# Design review: an antibody Fv against a Bacteroidales PqqD family protein

The target is a PqqD family protein from Bacteroidales, possibly one domain of a longer chain. The binder is an antibody Fv, a heavy and a light variable domain, and each chain is numbered straight through from its first residue.

Target: MRIRKGFKVQFVGGENIILLQGTYGVDTTKIVSFNDTSLLLWRIYENKEFTSEEIAETLVDEFDIEKELAIKDAVNWIDILIRNRLIEQ

Starting design, heavy then light: VH: EVQLVESGGGLVQPGGSLRLSCAASGFTDDFSRVHWVRQAPGKGLEWVARILIMFGPTRYADSVKGRFTISADTSKNTAYLQMNSLRAEDTAVYYCARSFIDGDSNSYHFQYWGQGTLVTVSS VL: DIQMTQSPSSLSASVGDRVTITCRASQDNYFYGNYYLAWYQQKPGKAPKLLIYWADKLESGVPSRFSGSGSGTDFTLTISSLQPEDFATYYCQQYDRYLYTFGQGTKVEIK

The two are predicted to dock like this:
């Protein structure tokens, strides 16, 4: 899977956000807010294919978190992106 | 015209403290890791520490853990190495270096280096 | 802990010679689709300069006489035709998903 092209992270009001202005509809604006971890993952993976396992490994390697928590966080991060149509499968 | 400039080196007694600075200029992307790498006189390179400059997470070599603290001030484009409980074996030239975090070049190698600052720990 | 051992520790060669430096890791460093092994050149009194990254990728602006190869735990830096400006010490460096480790260095002297 990979992140769709054409979205950029913007720093607004002290938060890192993505504005979801759909190309299919201009009547809905959504904001996806990124914490520091989500921003790091986006930056690493925005231009390459990845799996949930690779995301989890990145979380363990960069943030020293426990492997089981990293797996859950990776799945949750990917699910948020899929629900907001930011992922290509 | 990317530049890294270290400062704050000097002579210090064993048990003393010193703070190094690494000022960056010419970078257009804040997504990087800042590293400190040292070289004792006549010796090889030894990685010391890194920080993810926008994010905060740090890593240390075992030889300095608990004595050295890496930090960053993103508003000044500057990283720091606070060195406490200094020992004679900490005598070295200290280099600041950068590795990048992006989708095209997420790298764990050091593309940019400063010219170094000398720290001498001696009675 | 990953250990990085370079061979030889020093060598002397003539201009035009093919020079080979080896780097052995105590542990395989393949992950995220790459070998995270780099080669640096350092001249006396100067900062190191990146030559090769990901075992075999040439850094921009580095002469094509430099090349990297290897897999697993054994890696090689080759200078195909040694030039006078290649007099330097060469270091390999590995990332093991936590630490950054340098080899002890190889000093190359020109006869």
């Amino acid at each position: 899977m990979r992140i769709r092209k054409g979205f950029k992270v913007q720093f607004v009001g002290g938060e890192n956000i993505i504005l979801l202005q759909g190309t299919y509809g201009v009547d809905t604006t959504k904001i996806v807010s990124f914490n520091d971890t989500s921003l790091l993952l986006w930056r690493i993976y925005e231009n390459k294919e990845f799996t949930s396992e690779e995301i989890a490994e990145t979380l363990v390697d960069e943030f020293d978190i426990e492997k089981e928590l990293a797996i859950k966080d990776a799945v949750n991060w990917i699910d948020i992106l899929i629900r907001n149509r930011l992922i290509e499968q | 015209e990317v530049q890294l400039v270290e400062s704050g080196g000097g002579l210090v007694q064993p048990g003393g403290s010193l703070r190094l600075s690494c000022a960056a200029s010419g970078f257009t992307d804040d997504f990087s890791r800042v590293h400190w790498v040292r070289q004792a006189p006549g010796k090889g390179l030894e990685w010391v520490a890194r920080i993810l400059i926008m994010f905060g997470p740090t890593r240390y070599a075992d030889s300095v853990k608990g004595r050295f603290t890496i930090s960053a001030d993103t508003s000044k484009n500057t990283a720091y190495l606070q060195m406490n409980s200094l020992r004679a074996e900490d005598t070295a030239v200290y280099y600041c270096a950068r590795s990048f975090i992006d989708g095209d070049s997420n790298s764990y190698h050091f593309q940019y280096w400063g010219q170094g600052t000398l720290v001498t720990v001696s009675s | 802990d990953i250990q990085m051992t370079q061979s030889p520790s020093s060598l002397s060669a003539s201009v035009g010679d093919r020079v080979t430096i080896t780097c052995r890791a105590s542990q395989d460093n393949y992950f995220y689709g790459n070998y995270y092994l780099a080669w640096y050149q350092q001249k006396p009194g100067k900062a190191p300069k990146l030559l090769i990254y990901w075992a075999d990728k040439l850094e921009s602006g580095v002469p094509s006489r430099f090349s990297g190869s290897g897999s697993g735990t054994d890696f090689t830096l080759t200078i195909s035709s040694l030039q006078p400006e290649d007099f330097a010490t060469y270091y390999c460096q590995q990332y093991d998903r936590y630490l950054y480790t340098f080899g002890q260095g190889t000093k190359v002297e020109i006869k």

The site runs from target D36 to D64. Helical L39, L40, R43 and I44 lead to Y45 and E46, with N47 and K48 in a loop. Helical E54, E57, T58, V60, D61, E62 and F63 follow, then loop residue D64. The surface thus mixes greasy patches, a few basic residues and many acids. The structures here are models and every verdict on binding was inferred from them; nothing was measured at the bench. The starting design had no pose that could be trusted.

## Trial 1: CDR-H2 and CDR-H3

The trial made heavy R50→H + L52→V + G103→N. Together these mutations were predicted to be damaging, and the template stayed as it was. R50 and L52 sit in CDR-H2, G103 in CDR-H3. Neither design gave a dependable pose, so no contact can be cited on either side. The contacts cannot explain the result or say which mutation mattered.

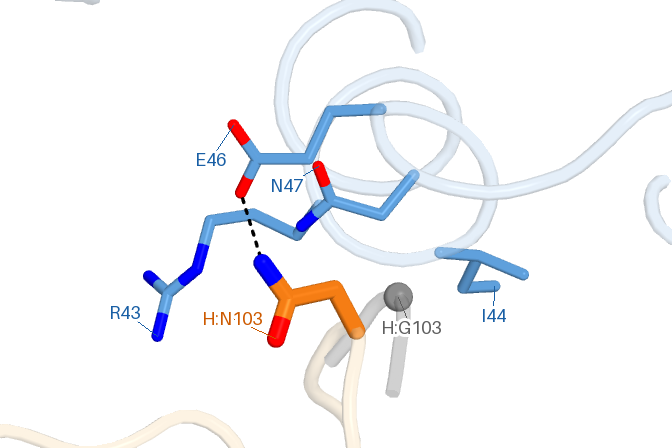
Heavy G103→N, with the old side chain in gray, the new one in orange and target residues R43, I44, E46 and N47 in blue. Throughout, dashed lines are the polar contacts of just the one model drawn; the text goes by what most predictions agree on, which may be fewer bonds.

## Trial 2: CDR-H3 and CDR-L1

Next came heavy G103→E + light F31→R + light Y32→F. The set was computed to be favorable and became the new template. Its contacts could now be read. Heavy E103 formed a salt bridge with target R43 and lay against E46 and N47, although E46 carries the same charge. Light R31 formed salt bridges with E57 and D61, and light F32 rested on E54 and E57. Opposite charges probably helped, but the trial does not separate the mutations.

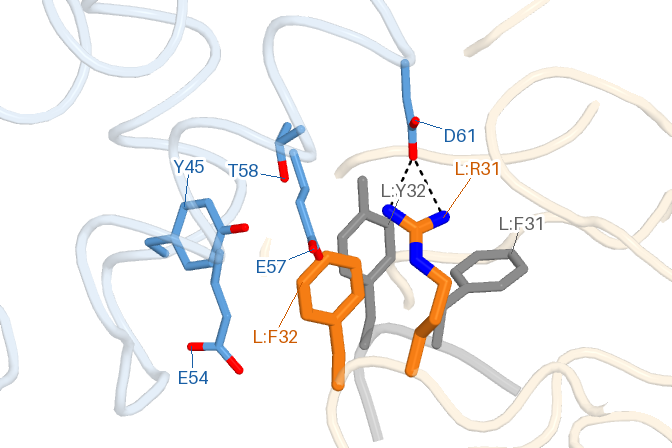
Light Y32→F and F31→R, shown with target residues Y45, E54, E57, T58 and D61.

## Trial 3: CDR-H2 and CDR-L3

This trial combined heavy R50→I + heavy P57→Q + light Y98→W. It was predicted to be strongly damaging, and the template was kept. In the template, the R50 side chain hydrogen-bonded to the backbone of target D61 and E62 and formed a salt bridge with E62. P57 sat against F63, while light Y98 only grazed D61. The variant had no reliable pose. Isoleucine has no charge to offer E62, a likely part of the loss, though the other mutations may have contributed.

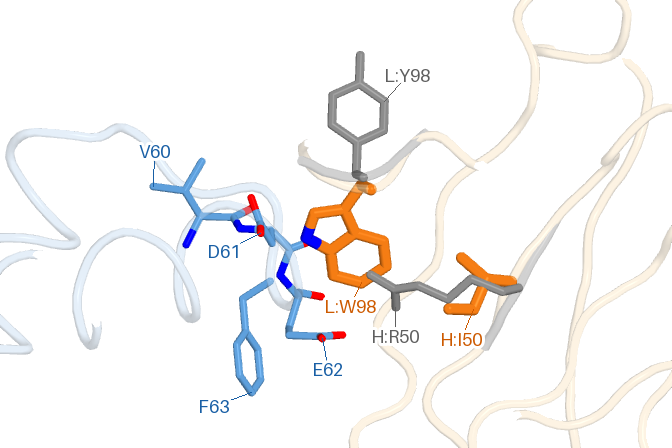
Heavy R50→I and light Y98→W, with the variant laid onto the earlier design's pose near target V60, D61, E62 and F63.

## Trial 4: CDR-H1 and CDR-H3

Heavy F31→W + S32→V + S105→D were made together. The combination was computed to be favorable and replaced the template. F31 had touched target L39 and R43; W31 covered L40 as well. Positions 32 and 105 made no lasting contact before or after. Elsewhere, the backbone of heavy I101 gained a hydrogen bond to R43, while E103 lost its packing against E46. Tryptophan's larger aromatic surface may have helped, but it was not tested alone.

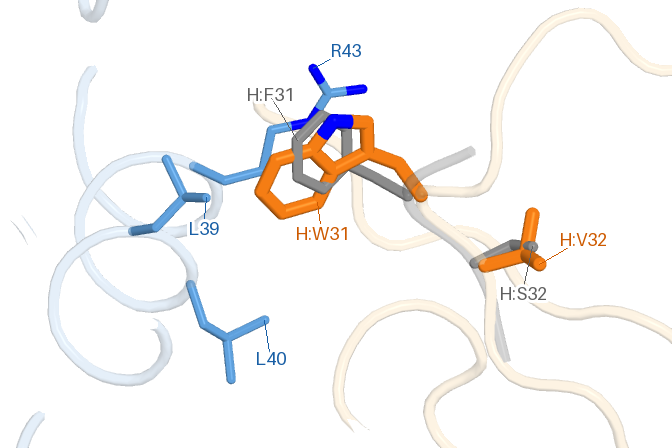
Heavy F31→W and S32→V beside target L39, L40 and R43.

## Trial 5: CDR-H1 and CDR-H3

The mutations were heavy D29→G + W31→F + Y108→L. As a set they were predicted to be highly damaging, so the template did not change. W31 had been lying on target L39, L40 and R43, Y108 had hydrogen-bonded to E62, and D29 had made only slight contact with R43. None of these contacts could be traced in the variant, whose pose was unreliable. Leucine cannot hydrogen-bond to E62 through its side chain, which may account for some of the loss.

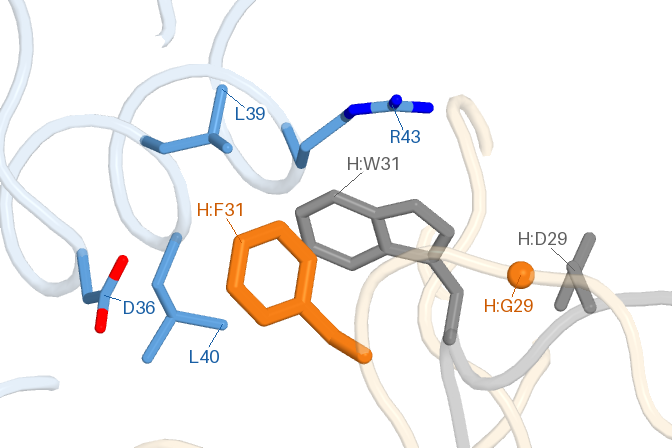
Heavy W31→F and D29→G, with target D36, L39, L40 and R43.

## Trial 6: CDR-H3, CDR-L1 and CDR-L3

Here heavy Y108→H was joined by light Y36→W + light Y95→D. The result was computed to be very unfavorable, and the template remained. Heavy Y108 had hydrogen-bonded to target E62 and light Y95 to D61; light Y36 had only brushed K48. The variant's pose could not be trusted. An aspartate at light 95 would bring negative charge towards the acidic D61, a plausible but unisolated reason for the setback.

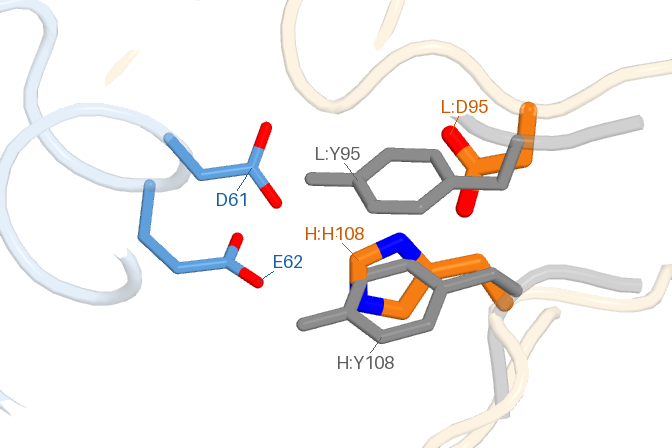
Heavy Y108→H and light Y95→D, with target D61 and E62.

## Trial 7: CDR-H2 and CDR-H3

The trial tested heavy P57→W + I101→E + D102→Y. It was predicted to be severely damaging and was not carried forward. In the template, P57 contacted target F63, I101 nestled against L40 and I44 while its backbone hydrogen-bonded to R43, and D102 had a marginal contact with R43. The variant's arrangement was too uncertain to read. Charged glutamate is probably a poor replacement for isoleucine beside L40 and I44, but the tryptophan and tyrosine could also have done harm.

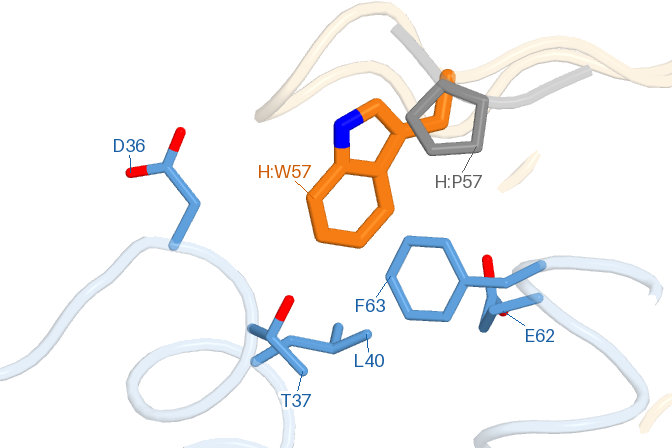
Heavy P57→W, with target D36, T37, L40, E62 and F63.

## Trial 8: CDR-H1 and CDR-H3

Heavy R33→N + I101→Y + E103→Q followed. They too were computed to be strongly unfavorable, leaving the template in place. R33 had formed a salt bridge with target E62. I101 had its contacts with L40, I44 and R43, and E103 hydrogen-bonded to N47 despite lying near like-charged E46. No dependable contacts remained to compare. Asparagine lacks the positive charge that R33 had offered E62, one likely cost among several possible ones.

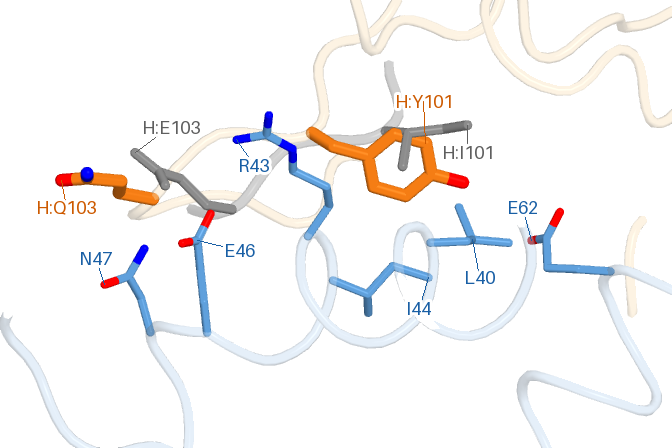
Heavy E103→Q and I101→Y, with target L40, R43, I44, E46, N47 and E62.

## Trial 9: CDR-H2 and CDR-H3

The pair was heavy R59→K + Y108→R. It was predicted to be damaging, though less so than the preceding set, and the template stood. This time the variant's contacts were readable. R59 had hydrogen-bonded through its side chain to the backbone of target V60 and D61, and had packed against and salt-bridged D64. K59 kept the D64 salt bridge and the bond to D61's backbone, but lost the one to V60, and its packing moved to D61. R108 exchanged Y108's hydrogen bond to E62 for salt bridges with D61 and E62. These added charge pairs did not bring a better prediction, and the contacts do not settle why.

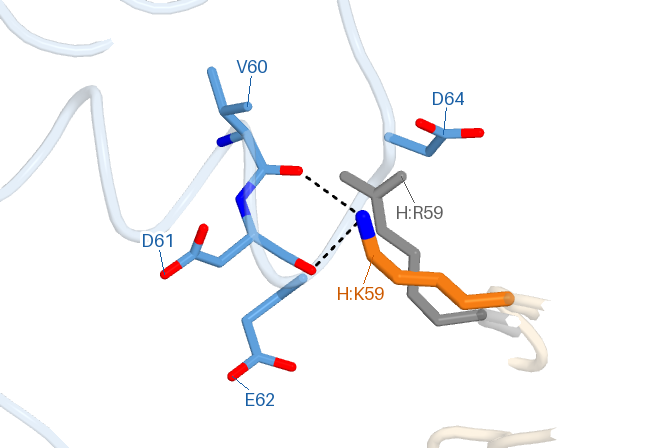
Heavy R59→K, with target V60, D61, E62 and D64.

## Trial 10: CDR-H2 and CDR-L1

This trial paired heavy R59→F + light Y36→L. The pair was computed to be unfavorable and was set aside. R59 had been engaging the backbone of target V60 and D61 and the side chain of D64, whereas light Y36 had touched K48 only lightly. The variant offered no trustworthy pose. Phenylalanine is uncharged and cannot form the salt bridge with D64, which probably matters more than the slight contact at light 36, though the two were not separated.

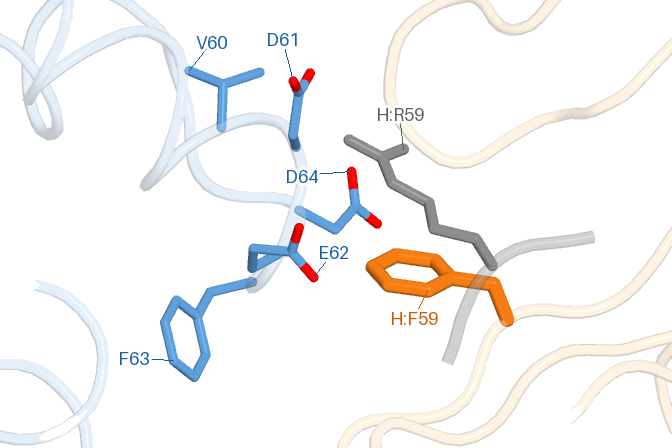
Heavy R59→F, with target V60, D61, E62, F63 and D64.

## Trial 11: CDR-H2 and CDR-H3

Heavy P57→L + D102→T + D104→Y were introduced together. They were predicted to be advantageous and entered the template. L57 kept the contact with target F63, T102 still only skimmed R43, and Y104 reached N47, which D104 had not steadily touched. Heavy L52 gained packing on L40, and E103 regained E46. There were losses too: R50's bond to the backbone of E62, and I101's packing on L40 and I44. Tyrosine's greater size may explain the new reach to N47, but the gain belongs to the set.

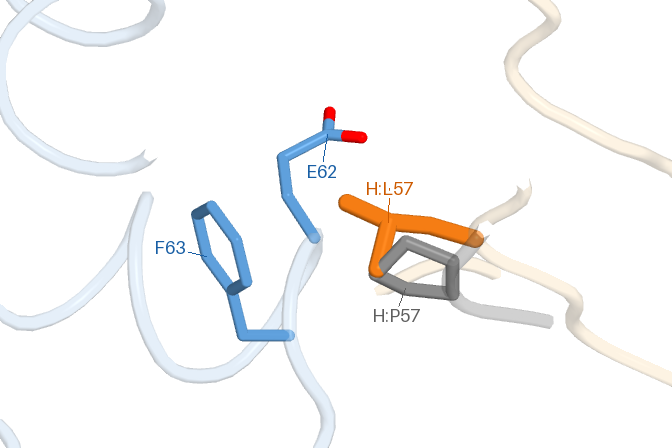
Heavy P57→L, with target E62 and F63.

## Trial 12: CDR-H1 and CDR-H3

The next mutations were heavy R33→E + T102→I. The combination was predicted to be strongly damaging, and the template was retained. R33 had been paired with target E62 in a salt bridge; T102 had only a faint contact with R43. The variant's pose was not dependable. Glutamate at 33 would set negative charge against negative charge at E62, the likelier source of trouble, although T102→I was not tested separately.

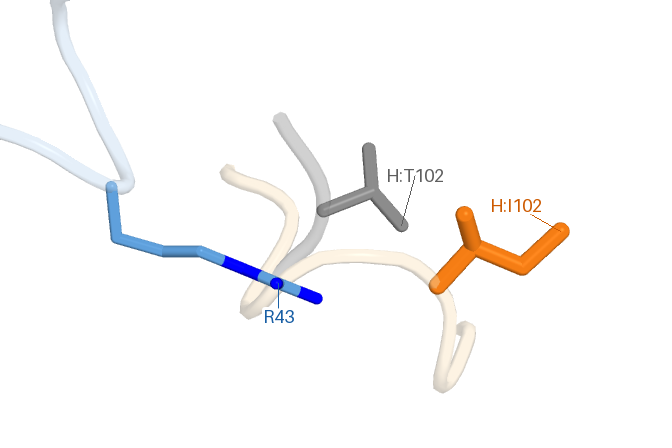
Heavy T102→I, with the variant laid onto the earlier design's pose near target R43.

## Trial 13: CDR-H2

This trial changed heavy L52→A + F55→Y + L57→T. It was computed to be very unfavorable, so none of the mutations was kept. L52 had packed on target L40, F55 on D36, L39 and L40, and L57 on F63. No such contacts could be assigned with confidence in the variant. The replacements are smaller or more polar, which probably suits this greasy stretch less well; the individual contributions are unknown.

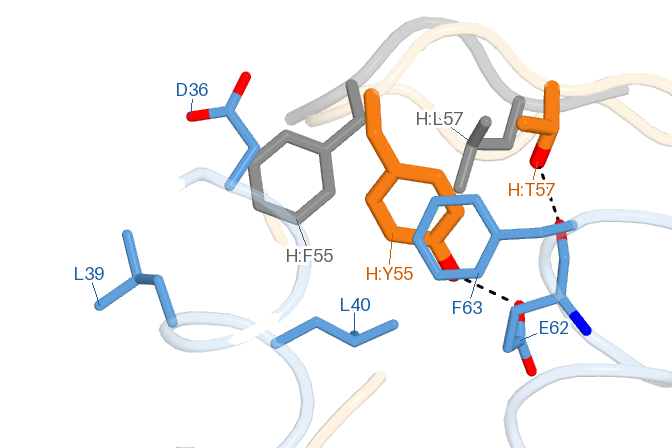
Heavy F55→Y and L57→T, with target D36, L39, L40, E62 and F63.

## Trial 14: CDR-H1 and CDR-H3

Heavy W31→F + Y104→D + N106→D were combined. The set was predicted to be severely damaging, and the template was unchanged. F31 kept target L39 and R43 but lost L40, and D104 lost Y104's contact with N47. N106 had lain against I44; D106 turned to K48 and formed a salt bridge there. I101 gained R43 and light F32 gained Y45, but E103 lost E46 and light F32 lost E57. The smaller F31 may have covered less of the site, yet the contacts do not fully explain so large a drop.

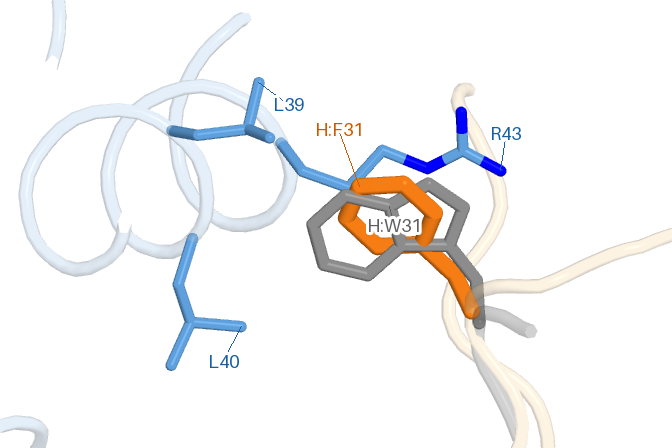
Heavy W31→F, with target L39, L40 and R43.

## Trial 15: CDR-L1

The mutations were light F32→W + Y36→N. Together they were computed to be favorable and became part of the template. F32 had packed on target E54 and E57. W32 kept both, added packing and a hydrogen bond to Y45, and hydrogen-bonded through its side chain to the backbone of E54. Light R31 also gained packing on E57. Position 36 made no lasting contact before or after. Tryptophan is larger than phenylalanine and can hydrogen-bond through its ring system, a likely reason for the improvement.

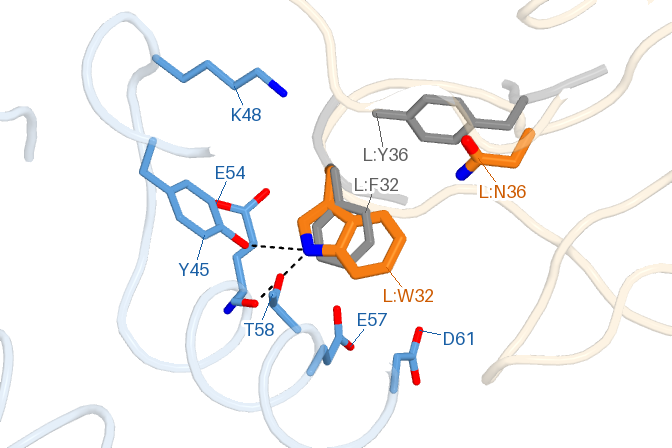
Light F32→W and Y36→N, with target Y45, K48, E54, E57, T58 and D61.

## Trial 16: CDR-H2 and CDR-H3

Heavy M54→L + I101→P + D105→F came next. They were predicted to be strongly damaging and were not carried forward. M54 had made a passing contact with target L39, the backbone of I101 had hydrogen-bonded to R43, and D105 had no steady partner. The variant gave no reliable pose. The loss might involve the backbone contact at I101, but the contacts cannot assign it to one mutation.

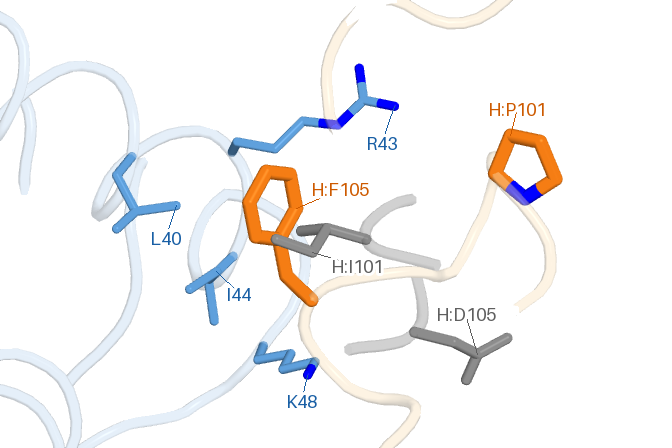
Heavy D105→F and I101→P, with the variant laid onto the earlier design's pose near target L40, R43, I44 and K48.

## Trial 17: CDR-H3 and CDR-L3

The trial made heavy F100→E + light D96→V + light R97→S. It was predicted to be tolerated, with no meaningful change, and the template was kept. Heavy 100 and light 96 had no steady target contact in either design, and light 97 stayed at the fringe of D61. Heavy L57 gained E62, while E103 lost packing on E46 and light R31 lost its salt bridge with D61. The mutated positions touch the target so little that a small effect is unsurprising.

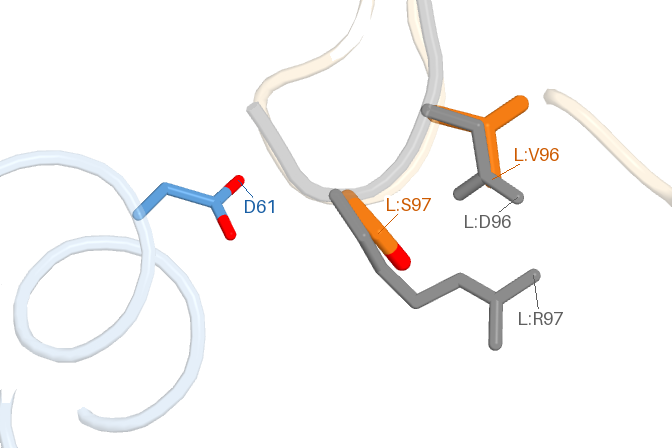
Light R97→S and D96→V, with target D61.

## Trial 18: CDR-H1, CDR-H3 and CDR-L1

Heavy W31→F + heavy Y104→D + light W32→F were tried together. The set was computed to be unfavorable, and the template was retained. F31 kept W31's contacts with target L39, L40 and R43. D104 replaced packing on N47 with a hydrogen bond. Light F32 kept E57 but lost Y45 and E54, including both hydrogen bonds. Heavy F55 also lost L39, and light R31 lost its packing on E57. The smaller light F32 probably accounts for part of the decline, though Y104→D may have added to it.

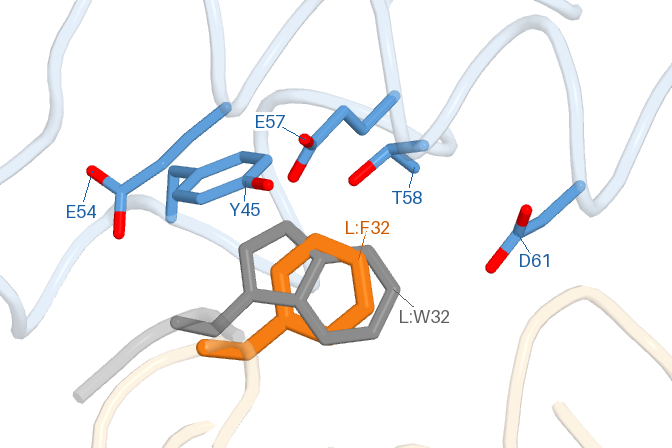
Light W32→F, with target Y45, E54, E57, T58 and D61.

## The resulting design

The best design overall was the template formed in trial 15. It was predicted to be far better than the start, with moderate confidence in its interface.

Final design, heavy then light: VH: EVQLVESGGGLVQPGGSLRLSCAASGFTDDWVRVHWVRQAPGKGLEWVARILIMFGLTRYADSVKGRFTISADTSKNTAYLQMNSLRAEDTAVYYCARSFITEYDNSYHFQYWGQGTLVTVSS VL: DIQMTQSPSSLSASVGDRVTITCRASQDNYRWGNYNLAWYQQKPGKAPKLLIYWADKLESGVPSRFSGSGSGTDFTLTISSLQPEDFATYYCQQYDRYLYTFGQGTKVEIK

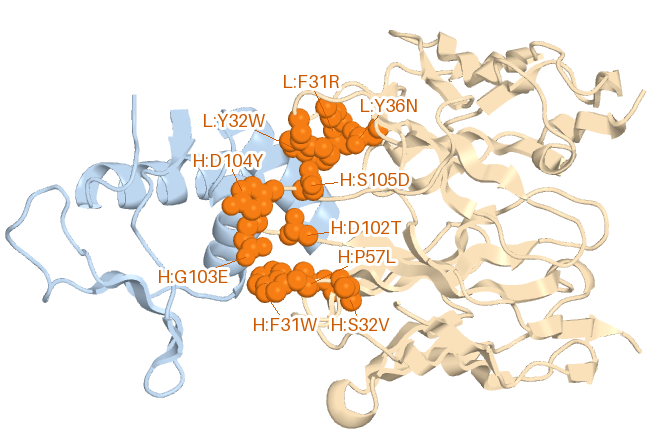
The whole final complex, with the target in pale blue, the binder in pale orange and the side chains that differ from the start as orange spheres.

## What this target wants from a binder

The predictions favor positive charge facing the target's acids. Heavy R33 and R50 meet E62, heavy R59 meets D64, and light R31 meets E57 and D61. Neutral or acidic replacements at heavy 33, 50 and 59 always came in losing sets, and even R59→K did. More charge is not always better, since Y108→R also lost. Heavy Y108 and light Y95, which hydrogen-bond to E62 and D61, are best kept as tyrosine.

The greasy patch favors heavy W31, L52 and F55 around L39 and L40, and L57 against F63. The case for W31 over phenylalanine is suggestive, because the two were never compared alone. Heavy I101 should stay: glutamate, tyrosine and proline there all came in strongly damaging sets.

Near R43, E46 and N47, the predictions favor heavy E103 and Y104, again with credit shared among mutations. Light W32 is the choice for Y45, E54 and E57. Heavy 100 and light 96 and 97 look freer to vary. What to avoid is acid facing the E57–D64 stretch, polar or shortened side chains on the greasy patch, and changes to several contact residues at once.